# Mutating an antibody Fv against pyridoxamine 5'-phosphate oxidase

The target is pyridoxamine 5'-phosphate oxidase from Nocardioides, possibly a single domain of it.

Target sequence: MSIPVDVADLPAAVAGFEQAFLLTTPRNGERAGRVKAVSVAPVVEGGRVRLPGPGRGTVLNVQDNPEATLLFAPTDPAAHSLLVDGRAEVDGDDVVLVATSAVLHRSHA

Starting heavy (HC) and light (LC) variable domains, each numbered sequentially: VH: EVQLQQSGPELVKPGASVKVSCKASGYTFTDSTIYWVKQNHGESLEWIAYIVVRDDDAFYNQKFQGKATVTLDKSSSTAFMHLNSLTSEDSAVYYCARLSIGTGFWGQGTLVTVSA VL: QAVVTQESALTTSPGETVTLTCRSSTGDDVALQGPNWVQEKPDHLFSGLIGVFNYRAPGVPARFSGSLTGDKAVLTITGAQTEDEAIYFCALWDDDDLVFGGGTKLTVL

Modelled complex:
Amino acid sequence: MSIPVDVADLPAAVAGFEQAFLLTTPRNGERAGRVKAVSVAPVVEGGRVRLPGPGRGTVLNVQDNPEATLLFAPTDPAAHSLLVDGRAEVDGDDVVLVATSAVLHRSHA
Amino acid sequence: EVQLQQSGPELVKPGASVKVSCKASGYTFTDSTIYWVKQNHGESLEWIAYIVVRDDDAFYNQKFQGKATVTLDKSSSTAFMHLNSLTSEDSAVYYCARLSIGTGFWGQGTLVTVSA
Amino acid sequence: QAVVTQESALTTSPGETVTLTCRSSTGDDVALQGPNWVQEKPDHLFSGLIGVFNYRAPGVPARFSGSLTGDKAVLTITGAQTEDEAIYFCALWDDDDLVFGGGTKLTVL
């Protein structure tokens, strides 16, 4: 079950979440197609999200494949997660996700 | 200023088709989801469909599958809704809207009248 | 499937606090994220007031607030003004479908 969220509303959408994960997937190499998930502390500015220091493995994945997803996890397991898809850019040790779409997702119990 | 400007009223015969347009301005069109809503004579609202503009992904209320088709022209920042095989039950005011958790901008409505 | 129920009409006076309710026959989506609230003024003038998670849209007067109580969503107008005379719709997600309530006509005398 998914509710679309406009990218312009990301600052409002993220305000209720305390946990976030950046998901990256390399296209090439031994780990091609394997999702890497890391905890992140996002700084949201409109449609851009800065992810300070997500780790070398994540930076390498972004350089290989800029398509990435940011997952905001709810503390209540019955509540919605927020999924933000976008294209990532490397900025030194940081990753900046330029959001392209977002949805609120909840499974049926 | 965000605006959604809809095409003008339509008077058509049963069995015809109409195309309603919705031109967006004042924001980045590809950042939005456009909803289409039917207002039945005088009161109730029914959701018809929405389209996620960036991905050109349309999602339909099952009640309107086969009746409505929504499309985009990104170059003109315009969304469209086609209604086919019109009957008198399709006479209504139709709205496009940019809806999200923090926004709610509506077009001015397009009256469609189906008359024999 | 779900039926979304609102009061058909309410009357209040300028300066009074009035509450409008919105209930789903299933109840689940009200409890987790709440509805969208939309105002219709004369000449088909629609505007969004409150989004999911009771988020007040930018530019909406602070007298409008949303809350959740049990199986109901509540729109509260604290200190109603004559310009608040309008029809108020709520909309809830039932699985993948957006379902509108029948609307509440608010009269401010």

All structures and binding effects here come from computation, not from measurement.

## HC G102H

What happens when histidine replaces HC Gly102 in CDR-H3? The mutation is computed to be unfavorable relative to the starting design, which serves as the parent until something outperforms it.

The glycine's backbone hydrogen-bonds to Asp9 in a target helix. With histidine, the complex cannot be modelled reliably. A backbone this close to the target may leave no room for a ring, or the loop may need glycine's flexibility. Glycine stays.

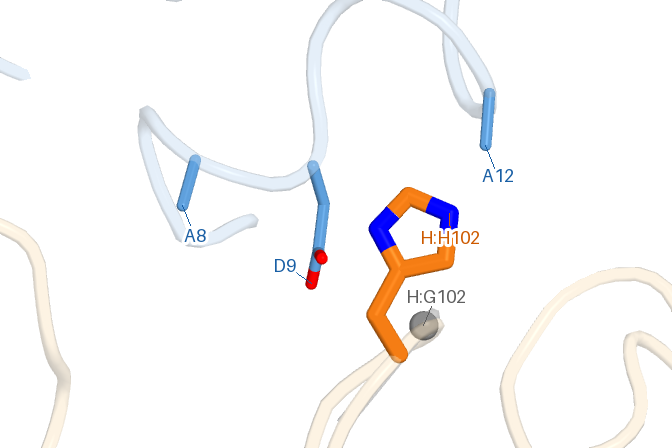
HC G102H beside target Ala8, Asp9 and Ala12, with the old side chain in gray, the new one in orange and target residues in blue. Each close-up shows one of several predicted models, with close polar atoms joined by dashes; the text follows the consensus of the predictions, so the two can differ.

## LC L32G

How does the design fare with glycine in place of LC Leu32, in CDR-L1? It comes out behind in the prediction.

The leucine rests against target Ala78 and Ala79, in a loop, and against Arg106, in a strand. The glycine design has no dependable binding pose. Removing the side chain probably gives up useful nonpolar contact and loosens the CDR, and the mutation is dropped.

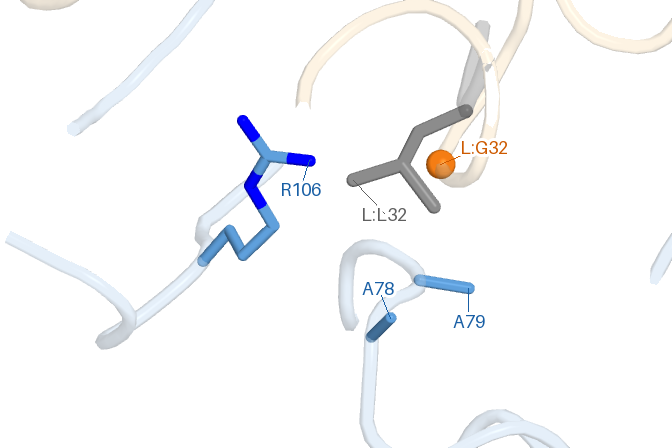
LC L32G with target Ala78, Ala79 and Arg106.

## HC D31Y, HC S32Q and LC L32W

What about larger side chains at two CDR-H1 positions and in CDR-L1? Together, HC D31Y, HC S32Q and LC L32W are expected to reduce affinity.

In the parent, HC Asp31 grazes target Asp6 and Val7, HC Ser32 grazes Asp6, and LC Leu32 covers its alanine and arginine patch. The new design's placement is too uncertain to assign contacts. Crowding is plausible, but no single mutation can be blamed, and none is kept.

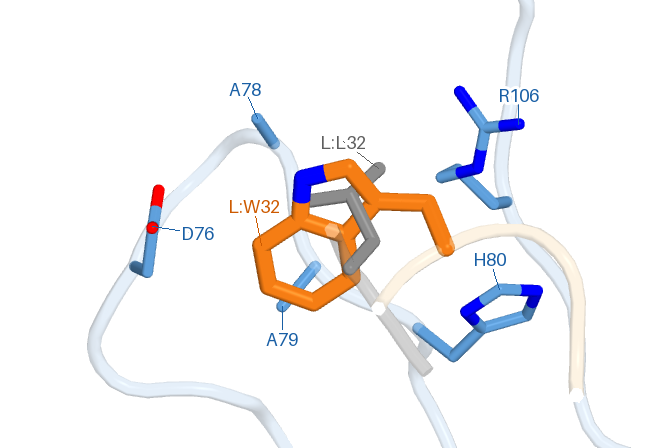
LC L32W, laid onto the parent's pose, with target Asp76, Ala78, Ala79, His80 and Arg106.

## HC D31N, HC R98K and LC D29E

What do three conservative mutations in CDR-H1, CDR-H3 and CDR-L1 do? HC D31N, HC R98K and LC D29E are jointly predicted to be damaging.

HC Asp31 makes only glancing contact, but the other two residues form salt bridges: HC Arg98 with target Asp6, and LC Asp29 with target Arg106. Again no trustworthy pose emerges. Lysine and glutamate preserve charge while altering reach and geometry, which may matter, although the three effects cannot be separated. The parent is unchanged.

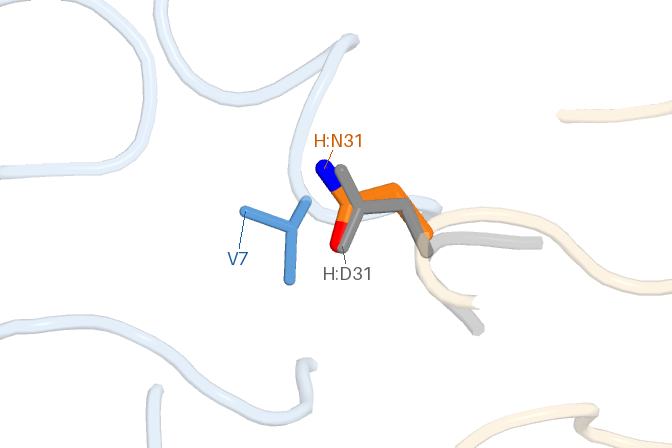
HC D31N next to target Val7.

## LC G34L

What follows from putting leucine at LC Gly34 in CDR-L1? This mutation is predicted to be strongly advantageous, and the design becomes the parent.

The glycine has no consistent contact with the target, whereas leucine lies against His80 in a target loop. It likely fills unused space with nonpolar surface. Other contacts shift too: HC Val52 meets target Pro4, HC Ser100 packs against Asp9, and LC Phe53 reaches Phe17. LC Trp93 leaves Pro4, and LC Asp29 loses its salt bridge to Arg106, so that bridge appears dispensable.

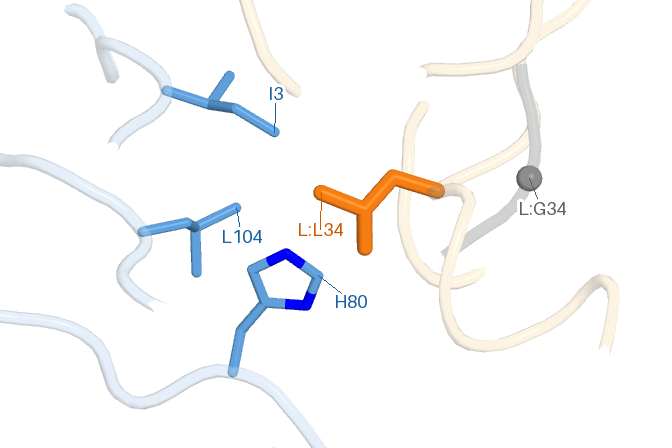
LC G34L among target Ile3, His80 and Leu104.

## HC T28D, HC D31T and HC R54Y

How do HC T28D and HC D31T in CDR-H1 combine with HC R54Y in CDR-H2? The set is computed to be favorable, and all three pass into the new parent.

HC position 28 makes no lasting contact as either residue. Where Asp31 only brushed the target, HC Thr31 forms a backbone-to-backbone hydrogen bond with Val7 and packs against Val7 and Thr100. HC Tyr54 keeps the arginine's packing on target Thr100 but not its hydrogen bond to that backbone.

Elsewhere, LC Asp96 gains a hydrogen bond to the backbone of target Ser2. HC Thr33 loses one to Asp6, and the recent packing by HC Val52 and Ser100 disappears. A small, uncharged threonine seems well suited to a valine and threonine surface, but the credit belongs to the set.

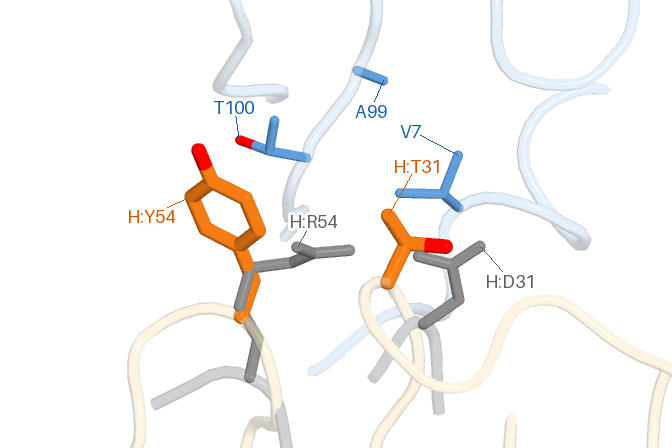
HC D31T and HC R54Y near target Val7, Ala99 and Thr100.

## HC S100Q and HC T103R

What is the effect of longer polar side chains in CDR-H3? The design with HC S100Q and HC T103R falls behind the parent in the prediction.

HC Ser100 packs against target Asp6 and hydrogen-bonds to both its backbone and Asp9. Glutamine engages only Asp9. HC Thr103 also hydrogen-bonds to Asp9, but arginine hardly reaches it despite the opposite charge. HC Thr31 meanwhile slips off target Thr100. Short hydroxyl groups probably fit this close approach better, and both are retained.

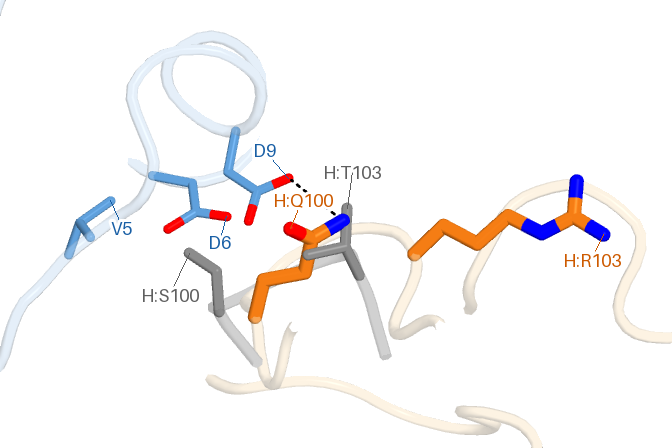
HC S100Q and HC T103R with target Val5, Asp6 and Asp9.

## HC G104F

What does phenylalanine do in place of HC Gly104, further along CDR-H3? It is expected to reduce affinity.

Neither residue holds a contact with the target, yet HC Ser100 loses its hydrogen bond to the backbone of target Asp6. The ring may act indirectly by reshaping the loop. The parent keeps its glycine.

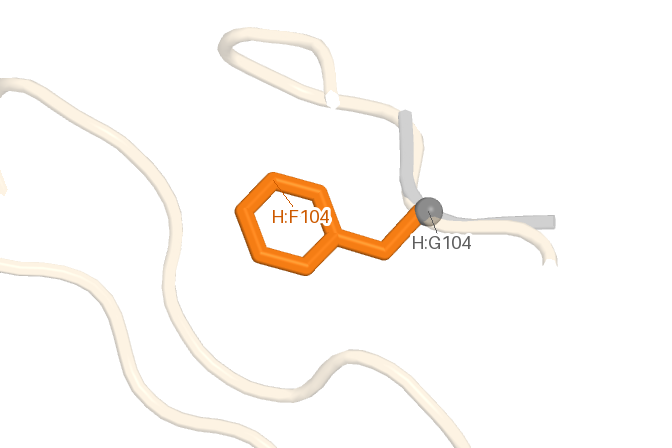
HC G104F, with no target residue near enough to draw.

## HC T33K and LC D96I

How does the Fv respond to HC T33K in CDR-H1 with LC D96I in CDR-L3? The pair is predicted to be severely damaging and is discarded.

HC Thr33 packs against target Pro4 and bonds to Asp6 through its backbone. Lysine keeps that bond, trades the packing for a hydrogen bond to the Pro4 backbone, and adds a salt bridge to Asp6. LC Ile96, however, loses the aspartate's packing on target Met1 and its hydrogen bond to the Ser2 backbone.

LC Leu32 gains target Ala78, but HC Thr31 stops packing on Val7 and Thr100, and HC Ser100 loses its bond to the Asp6 backbone. These losses apparently outweigh the new salt bridge, whichever mutation causes them.

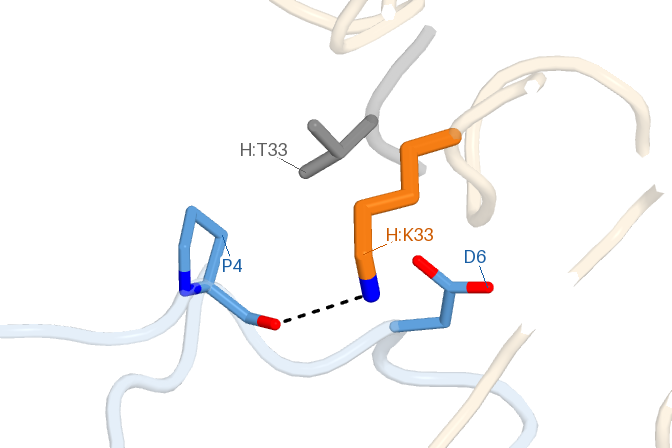
HC T33K beside target Pro4 and Asp6.

## HC L99Y and LC L34V

What comes of HC L99Y in CDR-H3 together with LC L34V in CDR-L1? They are predicted to be tolerated, with no clear gain, so the parent stands.

HC position 99 only skims target Asp6 as either residue. LC Leu34 now touches both Ile3 and His80 of the target, while the shorter valine reaches only Ile3. HC Ile101 and Thr103 also lose hydrogen bonds to Asp9. The contacts do not explain why these losses cost so little, but a branched nonpolar residue at LC position 34 may be enough.

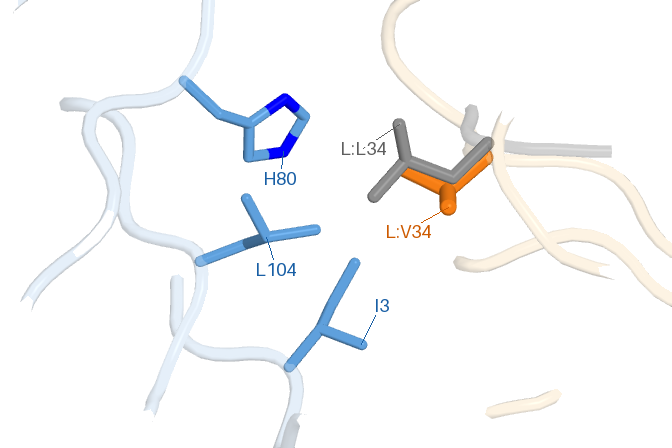
LC L34V with target Ile3, His80 and Leu104.

## HC I101M

What changes with methionine for HC Ile101 in CDR-H3? The mutation is computed to be neutral and is not adopted.

Isoleucine lies against target Val5, Asp9 and Ala13, with a backbone hydrogen bond to Asp9. Methionine keeps that bond and exchanges Val5 for Ala12. One nonpolar contact seems to substitute for another along the helix.

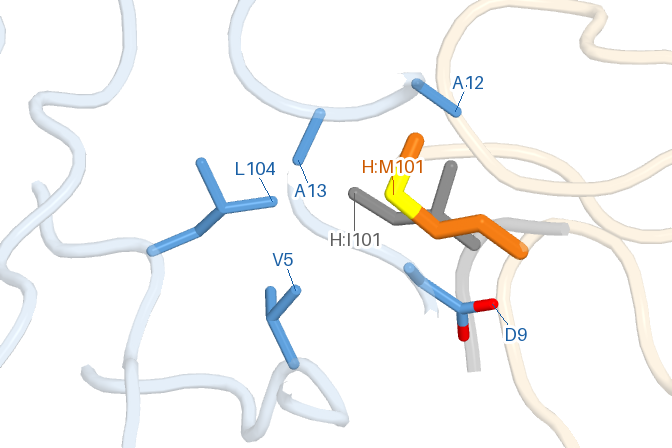
HC I101M against target Val5, Asp9, Ala12, Ala13 and Leu104.

## LC Q33R

And arginine for LC Gln33 in CDR-L1? Affinity is expected to stay about the same.

The glutamine touched target His80 in the starting design, but it has no stable contact in the current parent, and neither does arginine. The added charge probably faces solvent. The parent is retained.

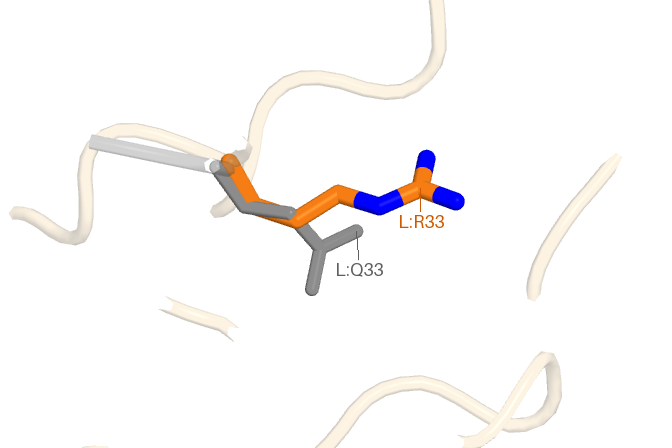
LC Q33R, with no target residue within drawing range.

## HC Y50Q, HC R98K and HC S100R

Where does HC Y50Q in CDR-H2, combined with HC R98K and HC S100R in CDR-H3, leave the design? It comes out far behind in the prediction and is set aside.

HC Tyr50 packs against target Pro4, which glutamine scarcely touches. HC Lys98 preserves the salt bridge to Asp6. HC Arg100 packs against Asp9 and forms a salt bridge with it, but abandons the serine's contacts with Asp6.

HC Val52 gains Pro4 and LC Leu32 gains Ala78. However, HC Thr31 loses its backbone bond to Val7 and its packing on Thr100, and HC Thr103 releases Asp9. Extra charge pairing seems a poor trade for ring packing and short hydrogen bonds, though no mutation is isolated here.

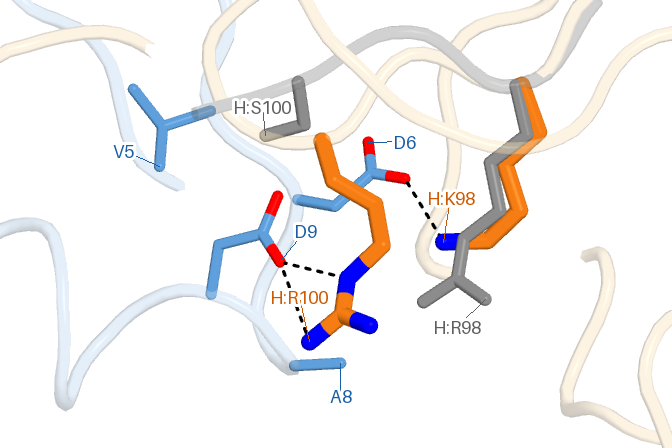
HC S100R and HC R98K near target Val5, Asp6, Ala8 and Asp9.

## HC I101V

How does valine compare with HC Ile101 in CDR-H3? It is predicted to be tolerated, about level with the parent, which remains in place.

Valine keeps the packing on target Val5, Asp9 and Ala13 and adds Ala12, but lacks the backbone hydrogen bond to Asp9. With the methionine result, this suggests that the helix face accepts several nonpolar shapes.

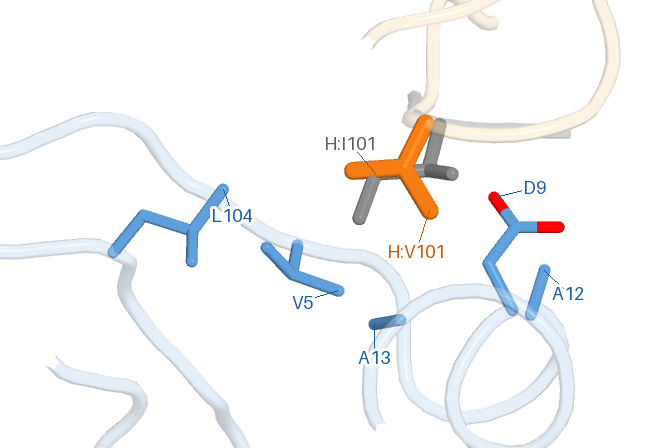
HC I101V alongside target Val5, Asp9, Ala12, Ala13 and Leu104.

## HC Y54Q

What happens when HC Tyr54 in CDR-H2 becomes glutamine? The mutation is computed to be unfavorable, so tyrosine stays.

Glutamine replaces the ring's packing on target Thr100 with a hydrogen bond to its backbone, like the one the original arginine made. HC Thr31 loses its hold on both Val7 and Thr100. New contacts from HC Thr33 to Asp6, HC Val52 to Pro4 and LC Leu32 to Ala78 evidently do not compensate. The tyrosine may help seat Thr31 as well as cover the target strand.

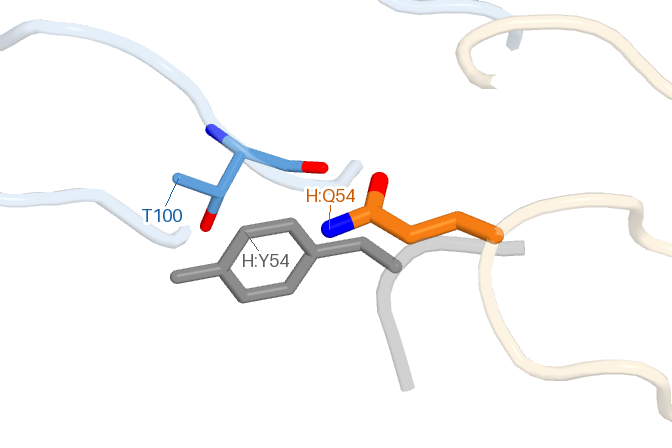
HC Y54Q next to target Thr100.

## HC I34M and HC I101M

What results from pairing HC I34M in CDR-H1 with HC I101M in CDR-H3? The combination is expected to enhance affinity, and both mutations are kept.

HC position 34 has no persistent target contact before or after. HC Met101 packs against target Asp9, Ala12 and Ala13, giving up the isoleucine's Val5 contact and backbone bond to Asp9. HC Ser100 also loses its bond to the Asp6 backbone, so the contacts do not account for the gain. Since I101M alone is neutral in the prediction, Met34 probably contributes, perhaps through packing inside the domain or in concert with Met101.

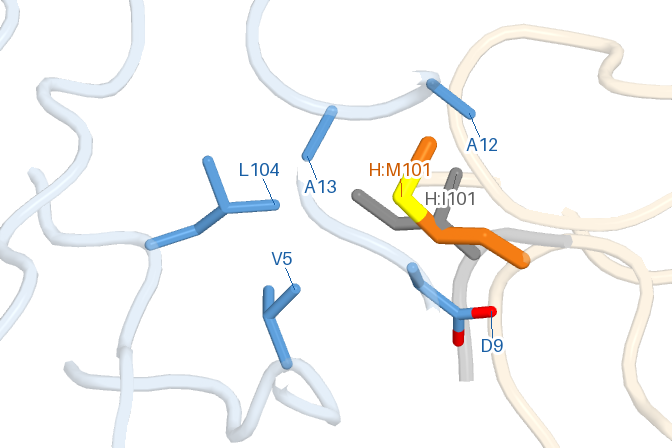
HC I101M with target Val5, Asp9, Ala12, Ala13 and Leu104.

## What this target wants from a binder

The best design overall carries HC T28D, D31T, I34M, R54Y and I101M, plus LC G34L. It comes out far ahead of the starting design in the prediction, with a confidently modelled interface.

Its sequence: VH: EVQLQQSGPELVKPGASVKVSCKASGYDFTTSTMYWVKQNHGESLEWIAYIVVYDDDAFYNQKFQGKATVTLDKSSSTAFMHLNSLTSEDSAVYYCARLSMGTGFWGQGTLVTVSA VL: QAVVTQESALTTSPGETVTLTCRSSTGDDVALQLPNWVQEKPDHLFSGLIGVFNYRAPGVPARFSGSLTGDKAVLTITGAQTEDEAIYFCALWDDDDLVFGGGTKLTVL

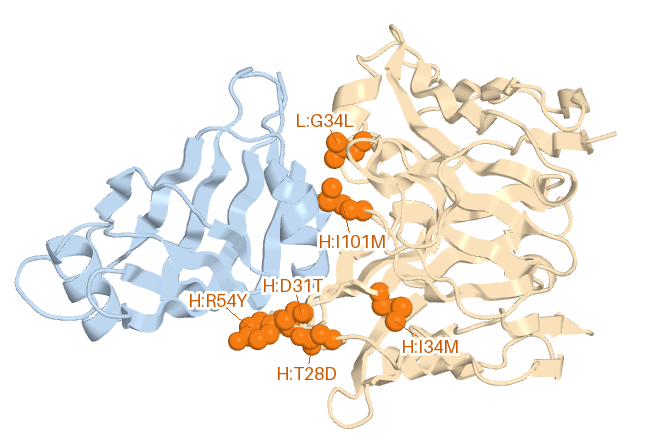
The whole final complex, with the target in pale blue, the binder in pale orange and side chains that differ from the start as orange spheres.

The predictions favor a binder that grips the target's N-terminal strand, loop and helix. HC Arg98 pairs with Asp6, while the short hydroxyl side chains of HC Thr33 and Thr103 hydrogen-bond to Asp6 and Asp9, respectively. HC Thr31 meets the Val7 backbone. Aromatic HC Tyr50 and LC Trp93 cover Pro4 and Ile3. HC position 101 suits a nonpolar residue along the helix, beside LC Tyr55 on Ala12, and HC Met34 may support the arrangement indirectly.

Around this core, the predictions favor mostly nonpolar packing. LC Leu34, the clearest single gain, lies against target Ile3 and His80. HC Tyr54 covers Thr100, LC Phe53 covers Leu104 and LC Leu32 rests on Arg106. HC Asp55 adds a hydrogen bond to target Ser101, and LC Asp95 touches His108.

The predictions disfavor rings in place of HC Gly102 or Gly104, glycine at LC position 32, and glutamine at HC position 54. They also suggest caution with long basic residues at HC positions 33, 100 and 103. Although these appear only in combinations, each such design is computed to be unfavorable, even when it adds a salt bridge to a target aspartate.